This thread walks through a 63-residue minibinder designed against a metal-binding protein from Burkholderiales. The sequence shown for the target may be only one domain of it.

Target sequence: MSALIICTTCADGQGQALLEAVENEALARDWLLPVRGQACMAACKQSCTAALQGPGKHSYLFGQLAPDAASVDALLSVAAQHSEPGDGLLAWDRRPDRLKGGLVARLPPLGL

Starting design: MTLEDVKDYAESKGLEAKIEKEEEGSTLYVKAGNRTYPFQASDDPDSAFIVYLYLKLLIEQLS

Backbone model:
Amino acid sequence: MSALIICTTCADGQGQALLEAVENEALARDWLLPVRGQACMAACKQSCTAALQGPGKHSYLFGQLAPDAASVDALLSVAAQHSEPGDGLLAWDRRPDRLKGGLVARLPPLGL
Amino acid sequence: MTLEDVKDYAESKGLEAKIEKEEEGSTLYVKAGNRTYPFQASDDPDSAFIVYLYLKLLIEQLS
Repeated sequence: MSALIICTTCADGQGQALLEAVENEALARDWLLPVRGQACMAACKQSCTAALQGPGKHSYLFGQLAPDAASVDALLSVAAQHSEPGDGLLAWDRRPDRLKGGLVARLPPLGL
Repeated sequence: MTLEDVKDYAESKGLEAKIEKEEEGSTLYVKAGNRTYPFQASDDPDSAFIVYLYLKLLIEQLS
């Protein structure tokens, strides 16, 4: 099961606002996947970041996000895709445009 | 820091590594034992540093 993790300390408070926007939309959609906040793990002071993680899956770190509807929708879309059976690789053709230029990193599953 | 720097680090630890260009950034492939580990990073130096940190953890697990 995949989790969407929002950095809460990014961009001078915008990370917390993004988390709240994602939580509100997830509630409105009866979203089943975990969404949570986490304090910043990198120097992401200029833009919001979010991660996708799950057991046996590649991890994704996305930046250049904002607390707006486009970022929220894109994040929930890739979280659903990431939660599908498999290794968590996100198809380029299914990736929302908002997330086609902001990849920070994709990491292999650890503990393989 | 660049992804080339991370590749050099992997090679300094005795691992085979290769970088391939992607539609978005580049992928560093690190071969350890019978496994190949792909690390994709944007061209931003902070991205390469994140890959370096994760690679360092992987190498510690292997030792």

The starting design lies along the target strand that runs from V104 to L107 and the loop that follows it. On the binder's third strand, Q40 pairs backbone to backbone with the target's R106, while Y37 and F39 rest on the target's P108. The S42 backbone, in the next loop, hydrogen-bonds with the backbone of V104. From the binder's second helix, S47 reaches V104 and Y54 covers L107 and L110. At the other end, the loop residue E24 touches W92 and L103, forms a salt bridge with R95, and hydrogen-bonds through its side chain to the backbone of G102 and L103.

Nothing here was tested at the bench: the structures are modelled, and each effect was called from a structure prediction model's own score for the interface. Each round is compared with the incumbent, the best design up to that point.

## Round 1: E24D and V51H

This pair of substitutions is predicted to be strongly deleterious, so the starting design remained the incumbent. E24 had held the R95 salt bridge and the contacts around it, while V51, on the second helix, only grazed the target's L107. With both changed, the model could not place either new side chain reliably, so there are no new contacts to interpret. Aspartate keeps the charge of E24 but is shorter, and histidine is more polar than valine; either could have hurt, and the round cannot say which did.

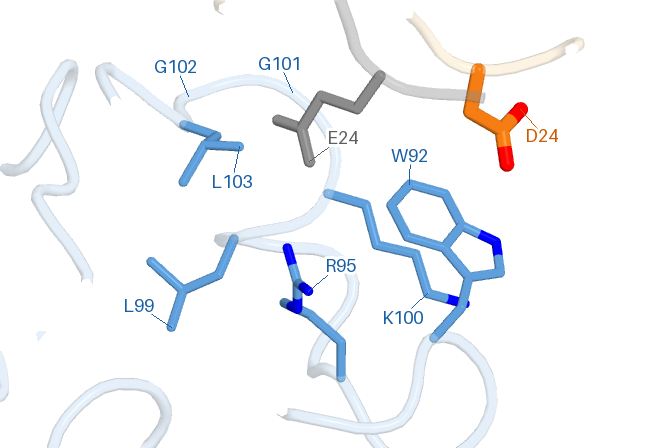
Close-up of E24D laid onto the earlier design's pose, with the old side chain gray, the new one orange and target residues including W92, R95 and L103 blue. Only one of the repeated predictions is pictured each time, with dashes for its possible hydrogen bonds; the description keeps to bonds found in a majority of the models.

## Round 2: E24G and F39H

Together these are predicted to destabilize the complex, and the incumbent stayed. Glycine has no side chain, so the salt bridge to R95 and the contacts with W92 and L103 all vanished. H39 still rested on the target's P108, as F39 had, and the binder's Y54 gained a hydrogen bond to the P108 backbone. That gain did not make up the difference. The likeliest reason is the lost charge at 24, though the F39H swap was never tested apart from it.

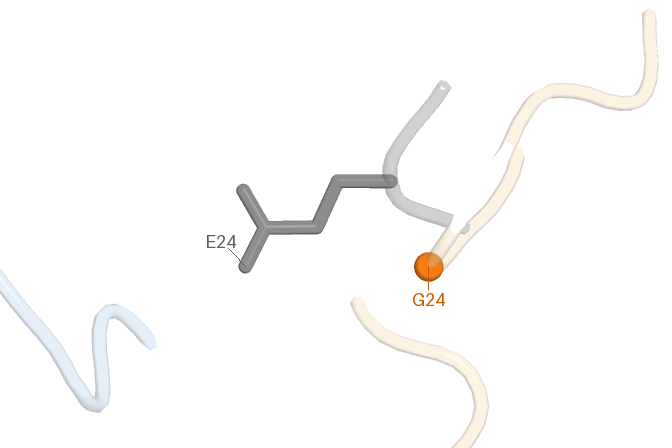
Close-up of E24G, with the old binder laid onto the new pose and no target residue close enough to be drawn.

## Round 3: S47L and L58Y

Predicted affinity fell with this pair, which was dropped. Both positions are on the second helix. S47 had touched V104 and hydrogen-bonded to its backbone; L47 kept V104 and added the target's Q46, but could not make the hydrogen bond. L58 had grazed L110, whereas Y58 settled on L112. Contact was not lost overall, so the loss of a polar interaction at 47 is only a possible reason.

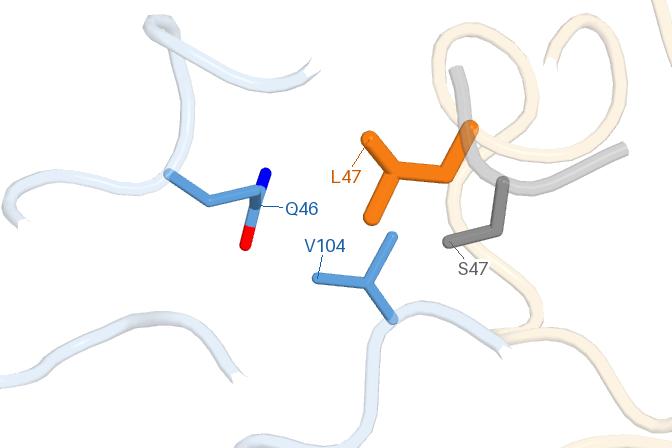
Close-up of S47L with the target's Q46 and V104.

## Round 4: E24D and F39W

The combination is predicted to be deleterious, leaving the incumbent in place. This time D24 was placed clearly: it kept W92 and the R95 salt bridge but lost L103 and both backbone hydrogen bonds. W39 spread over L107, P108 and L110, where F39 had touched only P108, and the binder's Y54 lost its own contact with L110. Aspartate's shorter side chain may explain the losses at 24, but the bulky tryptophan could have contributed too.

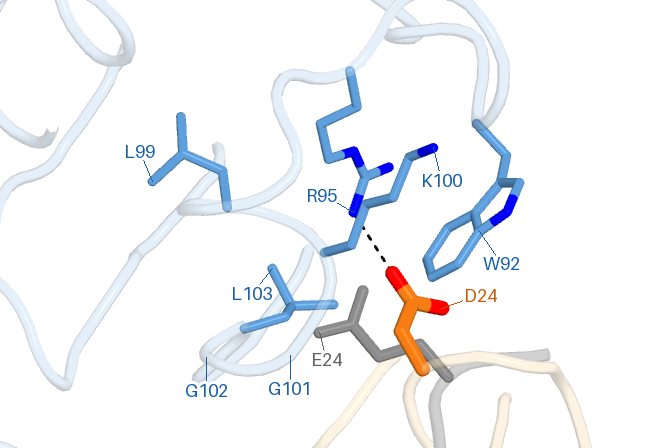
Close-up of E24D with target residues including W92, R95 and L103.

## Round 5: Q40F

This single substitution is predicted to be neutral, and the incumbent was kept. The backbone pairing with the target's R106 survived, since it does not depend on the side chain. Q40's side-chain hydrogen bond to R106 went, while F40 added contact with A105. Over at E24, the R95 salt bridge and the L103 contacts disappeared. A plausible reading is that the greasy contact gained at 40 offset the polar ones lost.

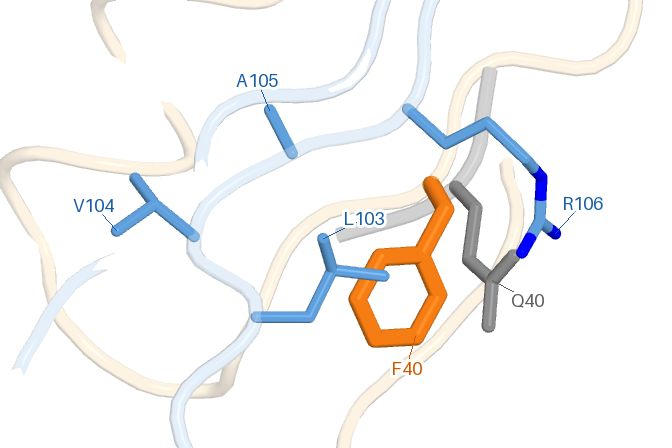
Close-up of Q40F with the target's L103, V104, A105 and R106.

## Round 6: Q40L and S47A

Here the pair is predicted to be beneficial, and it became the new incumbent. L40 kept the backbone pairing with R106 and the contacts with L103 and R106, giving up only the side-chain hydrogen bond. A47 still touched V104 without its former hydrogen bond. Elsewhere, the binder's S42 side chain now hydrogen-bonded to the backbone of L103 and V104, and P38 met P108, while E24 lost its backbone hydrogen bonds and Y54 lost L110. Nonpolar side chains probably suit the L103 and V104 surface, but the two substitutions cannot be credited separately.

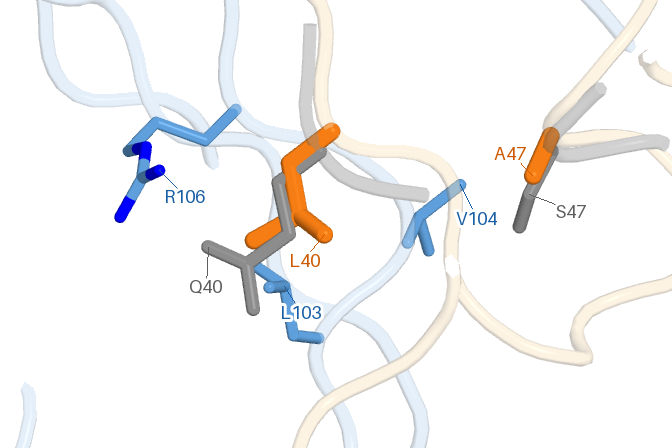
Close-up of Q40L and S47A with the target's L103, V104 and R106.

## Round 7: L40Y and S42W

Against the new incumbent, this pair is predicted to destabilize the complex, so it was not carried forward. Y40 kept everything L40 had touched and added A105. W42 kept the backbone pairing with V104 and reached Q64, but lost the serine's side-chain hydrogen bonds to the backbone of L103 and V104. E24 also let go of W92, R95 and L103. Tryptophan's bulk in place of a small polar residue is a reasonable suspect, though L40Y was not isolated.

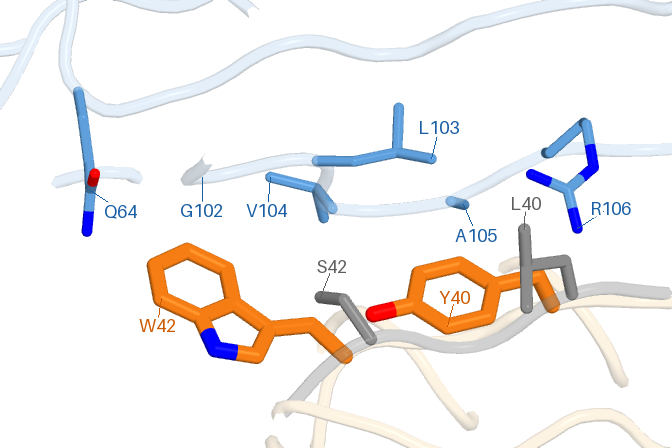
Close-up of L40Y and S42W with target residues including Q64, L103, V104 and R106.

## Round 8: Y37N and I50V

The model called this one neutral, and the incumbent stayed. N37 still touched P108, as Y37 had. V50, on the second helix, made firmer contact with L61, A105 and L107 than I50 had, and the binder's Y54 and L57 both gained L110, while P38 lost P108. The two substitutions may have offset each other, or neither may matter much; the contacts do not settle it.

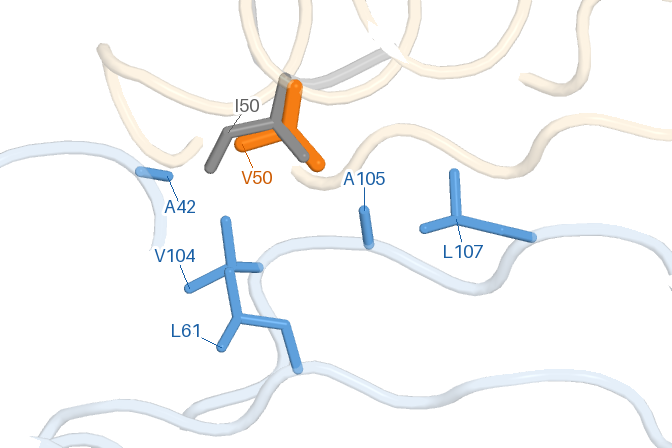
Close-up of I50V with the target's A42, L61, V104, A105 and L107.

## Round 9: E24D and D44K

Predicted affinity dropped, and the pair was rejected. D24 made no steady contact with the target, losing W92, L103 and the R95 salt bridge. In the loop before the second helix, D44 had formed a salt bridge with the target's K45. K44 instead touched Q64, G102 and V104 and hydrogen-bonded to the G101 backbone, and the neighbouring D46 lost its own salt bridge with K45. Placing a positive charge near K45 is unfavorable on simple charge grounds, but the loss at 24 came with it.

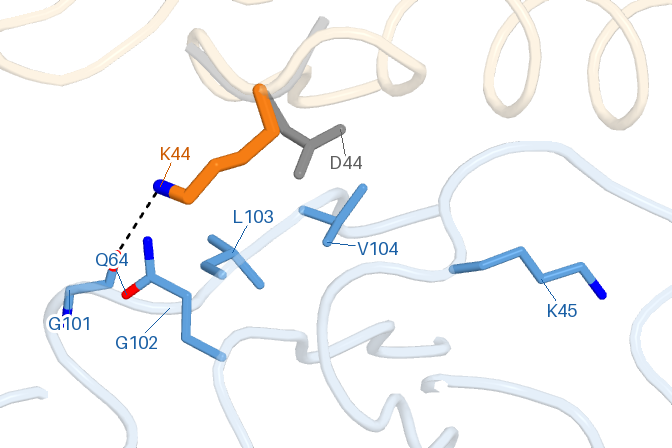
Close-up of D44K with target residues including K45, Q64, G101 and V104.

## Round 10: L40A

On its own, this substitution is predicted to be deleterious, and L40 was retained. A40 kept the backbone pairing with R106 and some contact with that residue, but no longer reached L103. Because nothing else changed, the effect belongs to this position: alanine is probably too small to cover the nonpolar surface that leucine did.

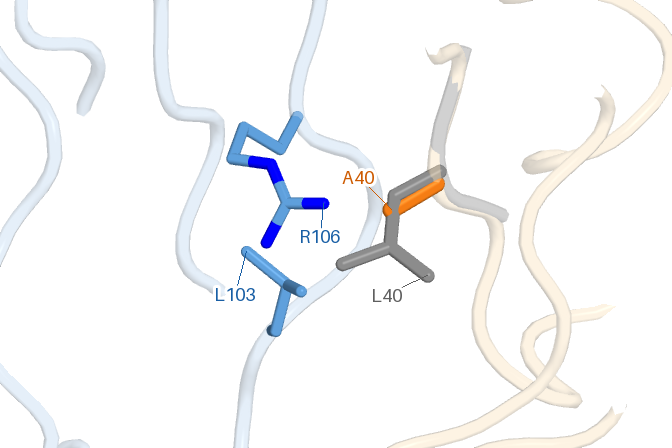
Close-up of L40A with the target's L103 and R106.

## Round 11: P38I and D44E

This pair is predicted to destabilize the complex, and the incumbent held. P38 had rested on P108, while I38 only brushed R106 and P108. E44 kept V104 and hydrogen-bonded to Q64 but lost the salt bridge with K45, despite carrying the same charge as aspartate. E24 also lost R95 and L103. Fewer charge pairs may be the reason, with the share of each substitution unknown.

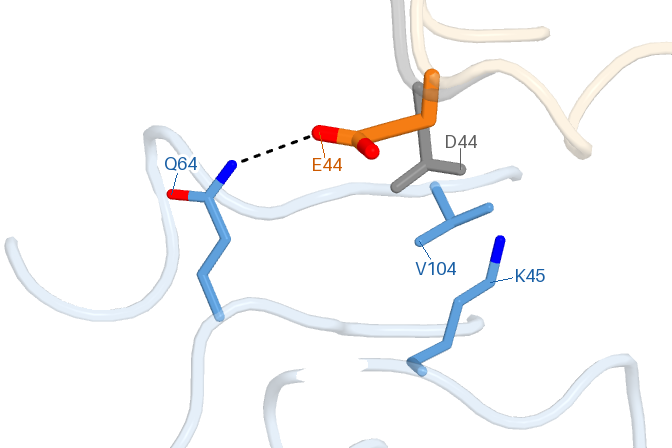
Close-up of D44E with the target's K45, Q64 and V104.

## Round 12: A41S and F49R

These two are predicted to be neutral together, so nothing was carried forward. S41 grazed V104 just as A41 had. F49 had barely met the target's A42, and R49 made no steady contact. The binder's Y54 picked up L110. With so little contact at either position, a small effect is unsurprising.

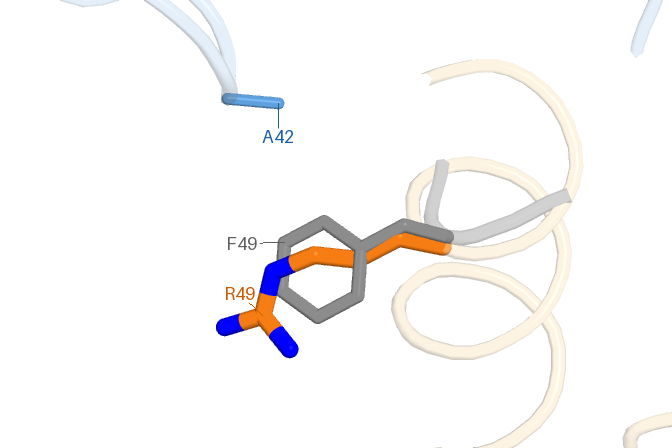
Close-up of F49R with the target's A42.

## Round 13: P38M and L40I

Predicted affinity fell again, and the incumbent survived. M38 only skimmed R106, L107 and P108, where P38 had made firmer contact with P108. I40 kept the backbone pairing and R106 but lost L103, and E24 lost both its salt bridge with R95 and its contact with L103. Isoleucine is as nonpolar as leucine, so its different shape may matter, but P38M could equally be to blame.

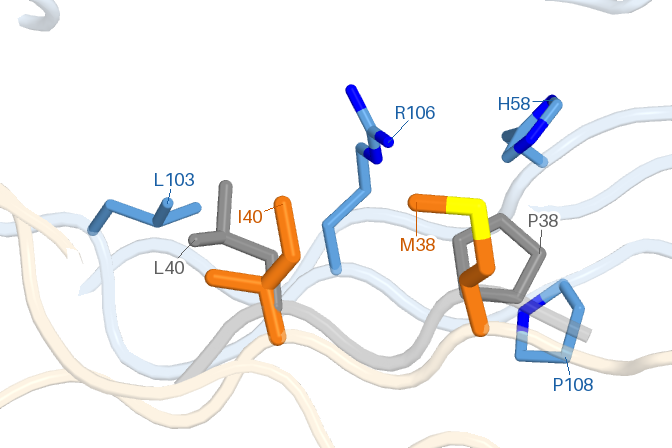
Close-up of L40I and P38M with the target's H58, L103, R106 and P108.

## Round 14: E22I and L40V

The outcome is predicted to be neutral, and the incumbent was unchanged. Residue 22 made no steady contact before or after. V40 behaved much like I40 at the interface, keeping R106 and losing L103. Valine retains more nonpolar surface than alanine, which may be why the loss of L103 was tolerated here, although E22I could have masked a small cost.

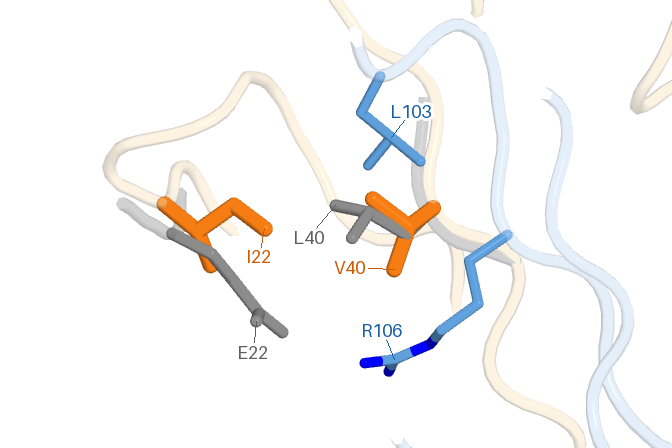
Close-up of L40V and E22I with the target's L103 and R106.

## Round 15: E23R

This single substitution is predicted to stabilize the complex, and it became the incumbent. E23, in the loop beside E24, had barely met the target's W92; R23 lay against it. Arginine's long, positively charged side chain can pair well with an aromatic ring, a likely reason for the gain. No other contact changed.

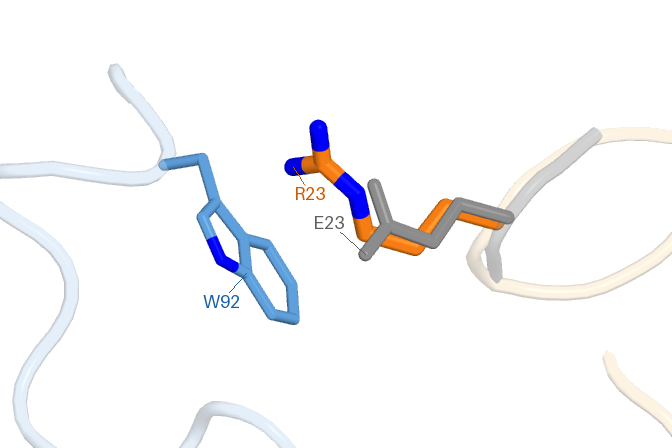
Close-up of E23R with the target's W92.

## Round 16: Y37F and I50V

Judged against the design carrying R23, this pair is predicted to be neutral and was left out. F37 kept the contact with P108. V50 exchanged I50's contact with the target's A42 for L61, A105 and L107. The binder's Q61 gained L112 while D46 lost A43. The extra contacts at 50 brought no predicted gain, and the contacts do not explain why.

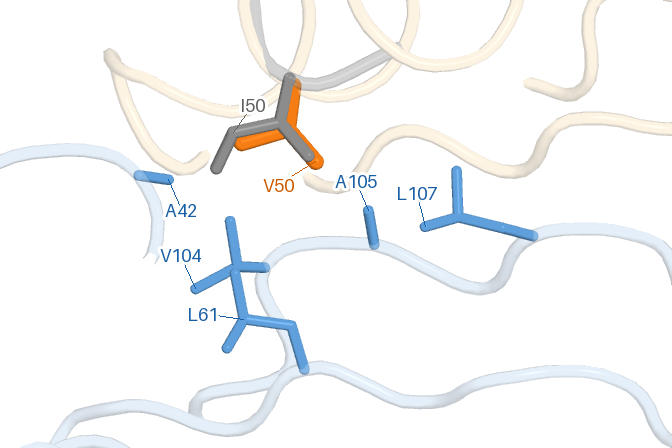
Close-up of I50V with the target's A42, L61, V104, A105 and L107.

## Round 17: E24D and I50V

The pair is predicted to be deleterious, and the incumbent stayed. D24 again lost W92, L103 and the R95 salt bridge, and its neighbour R23 came off W92 as well. V50 met L61 and A105, and F39 gained L107. Since I50V appeared in two neutral pairs, the shorter acid at 24 is the likelier cause, though this round does not isolate it.

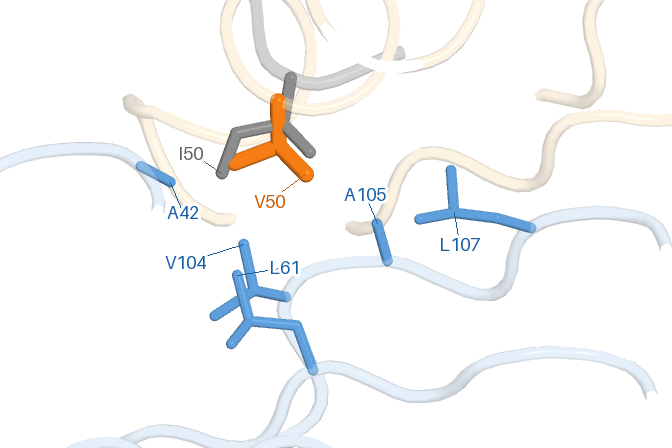
Close-up of I50V with the target's A42, L61, V104, A105 and L107.

## Round 18: M1Q and Y37F

Together these are predicted to be beneficial, and they replaced the incumbent. Residue 1 had no steady contact with the target before or after. F37 kept P108 and added L110, while D46 lost A43. Removing tyrosine's hydroxyl makes the side chain less polar, which may suit this nonpolar patch, but Y37F was neutral alongside I50V, so the credit stays shared with M1Q.

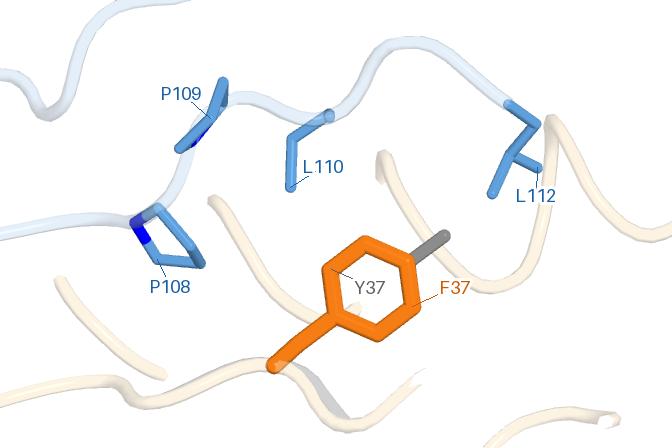
Close-up of Y37F with the target's P108, P109, L110 and L112.

## Where it ended up

The last incumbent is the overall best, predicted to be far better than the starting design. It carries M1Q, E23R, Y37F, Q40L and S47A.

Final design: QTLEDVKDYAESKGLEAKIEKEREGSTLYVKAGNRTFPFLASDDPDAAFIVYLYLKLLIEQLS

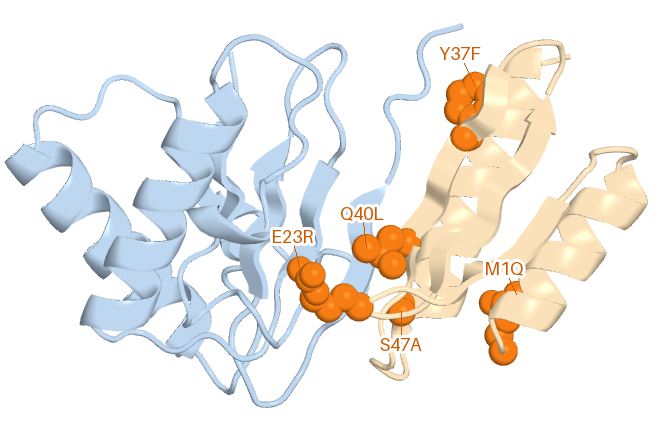
The whole final complex, with the target pale blue, the binder pale orange and the side chains that differ from the start shown as orange spheres.

## What this target wants from a binder

The predictions favor a nonpolar strand residue at 40, where the backbone pairs with R106 and the side chain covers L103 and R106. Leucine is the best supported choice. Alanine was worse on its own, valine looked tolerable, and isoleucine and tyrosine appeared only in losing pairs.

Around W92 and R95, they favor a long acid at 24 and arginine at 23. Every pair that shortened or removed E24 lost, though always with a partner substitution, while E23R gained alone.

Near K45, aspartate at 44 is the safer choice: lysine and glutamate both lost its salt bridge, again in mixed pairs. Small side chains look right at 42 and 47, beside V104, since tryptophan and leucine there came with losses. Against P108 and L110, phenylalanine at 37 and proline at 38 are favored, the first with some doubt.

What to avoid, then, is cutting the acid at 24 short, shrinking 40 to alanine, or placing positive charge next to K45. Positions 41 and 49 seem to offer little leverage, and extra contacts alone, as at 50, did not reliably improve the prediction. Whether any of these designs binds remains unknown.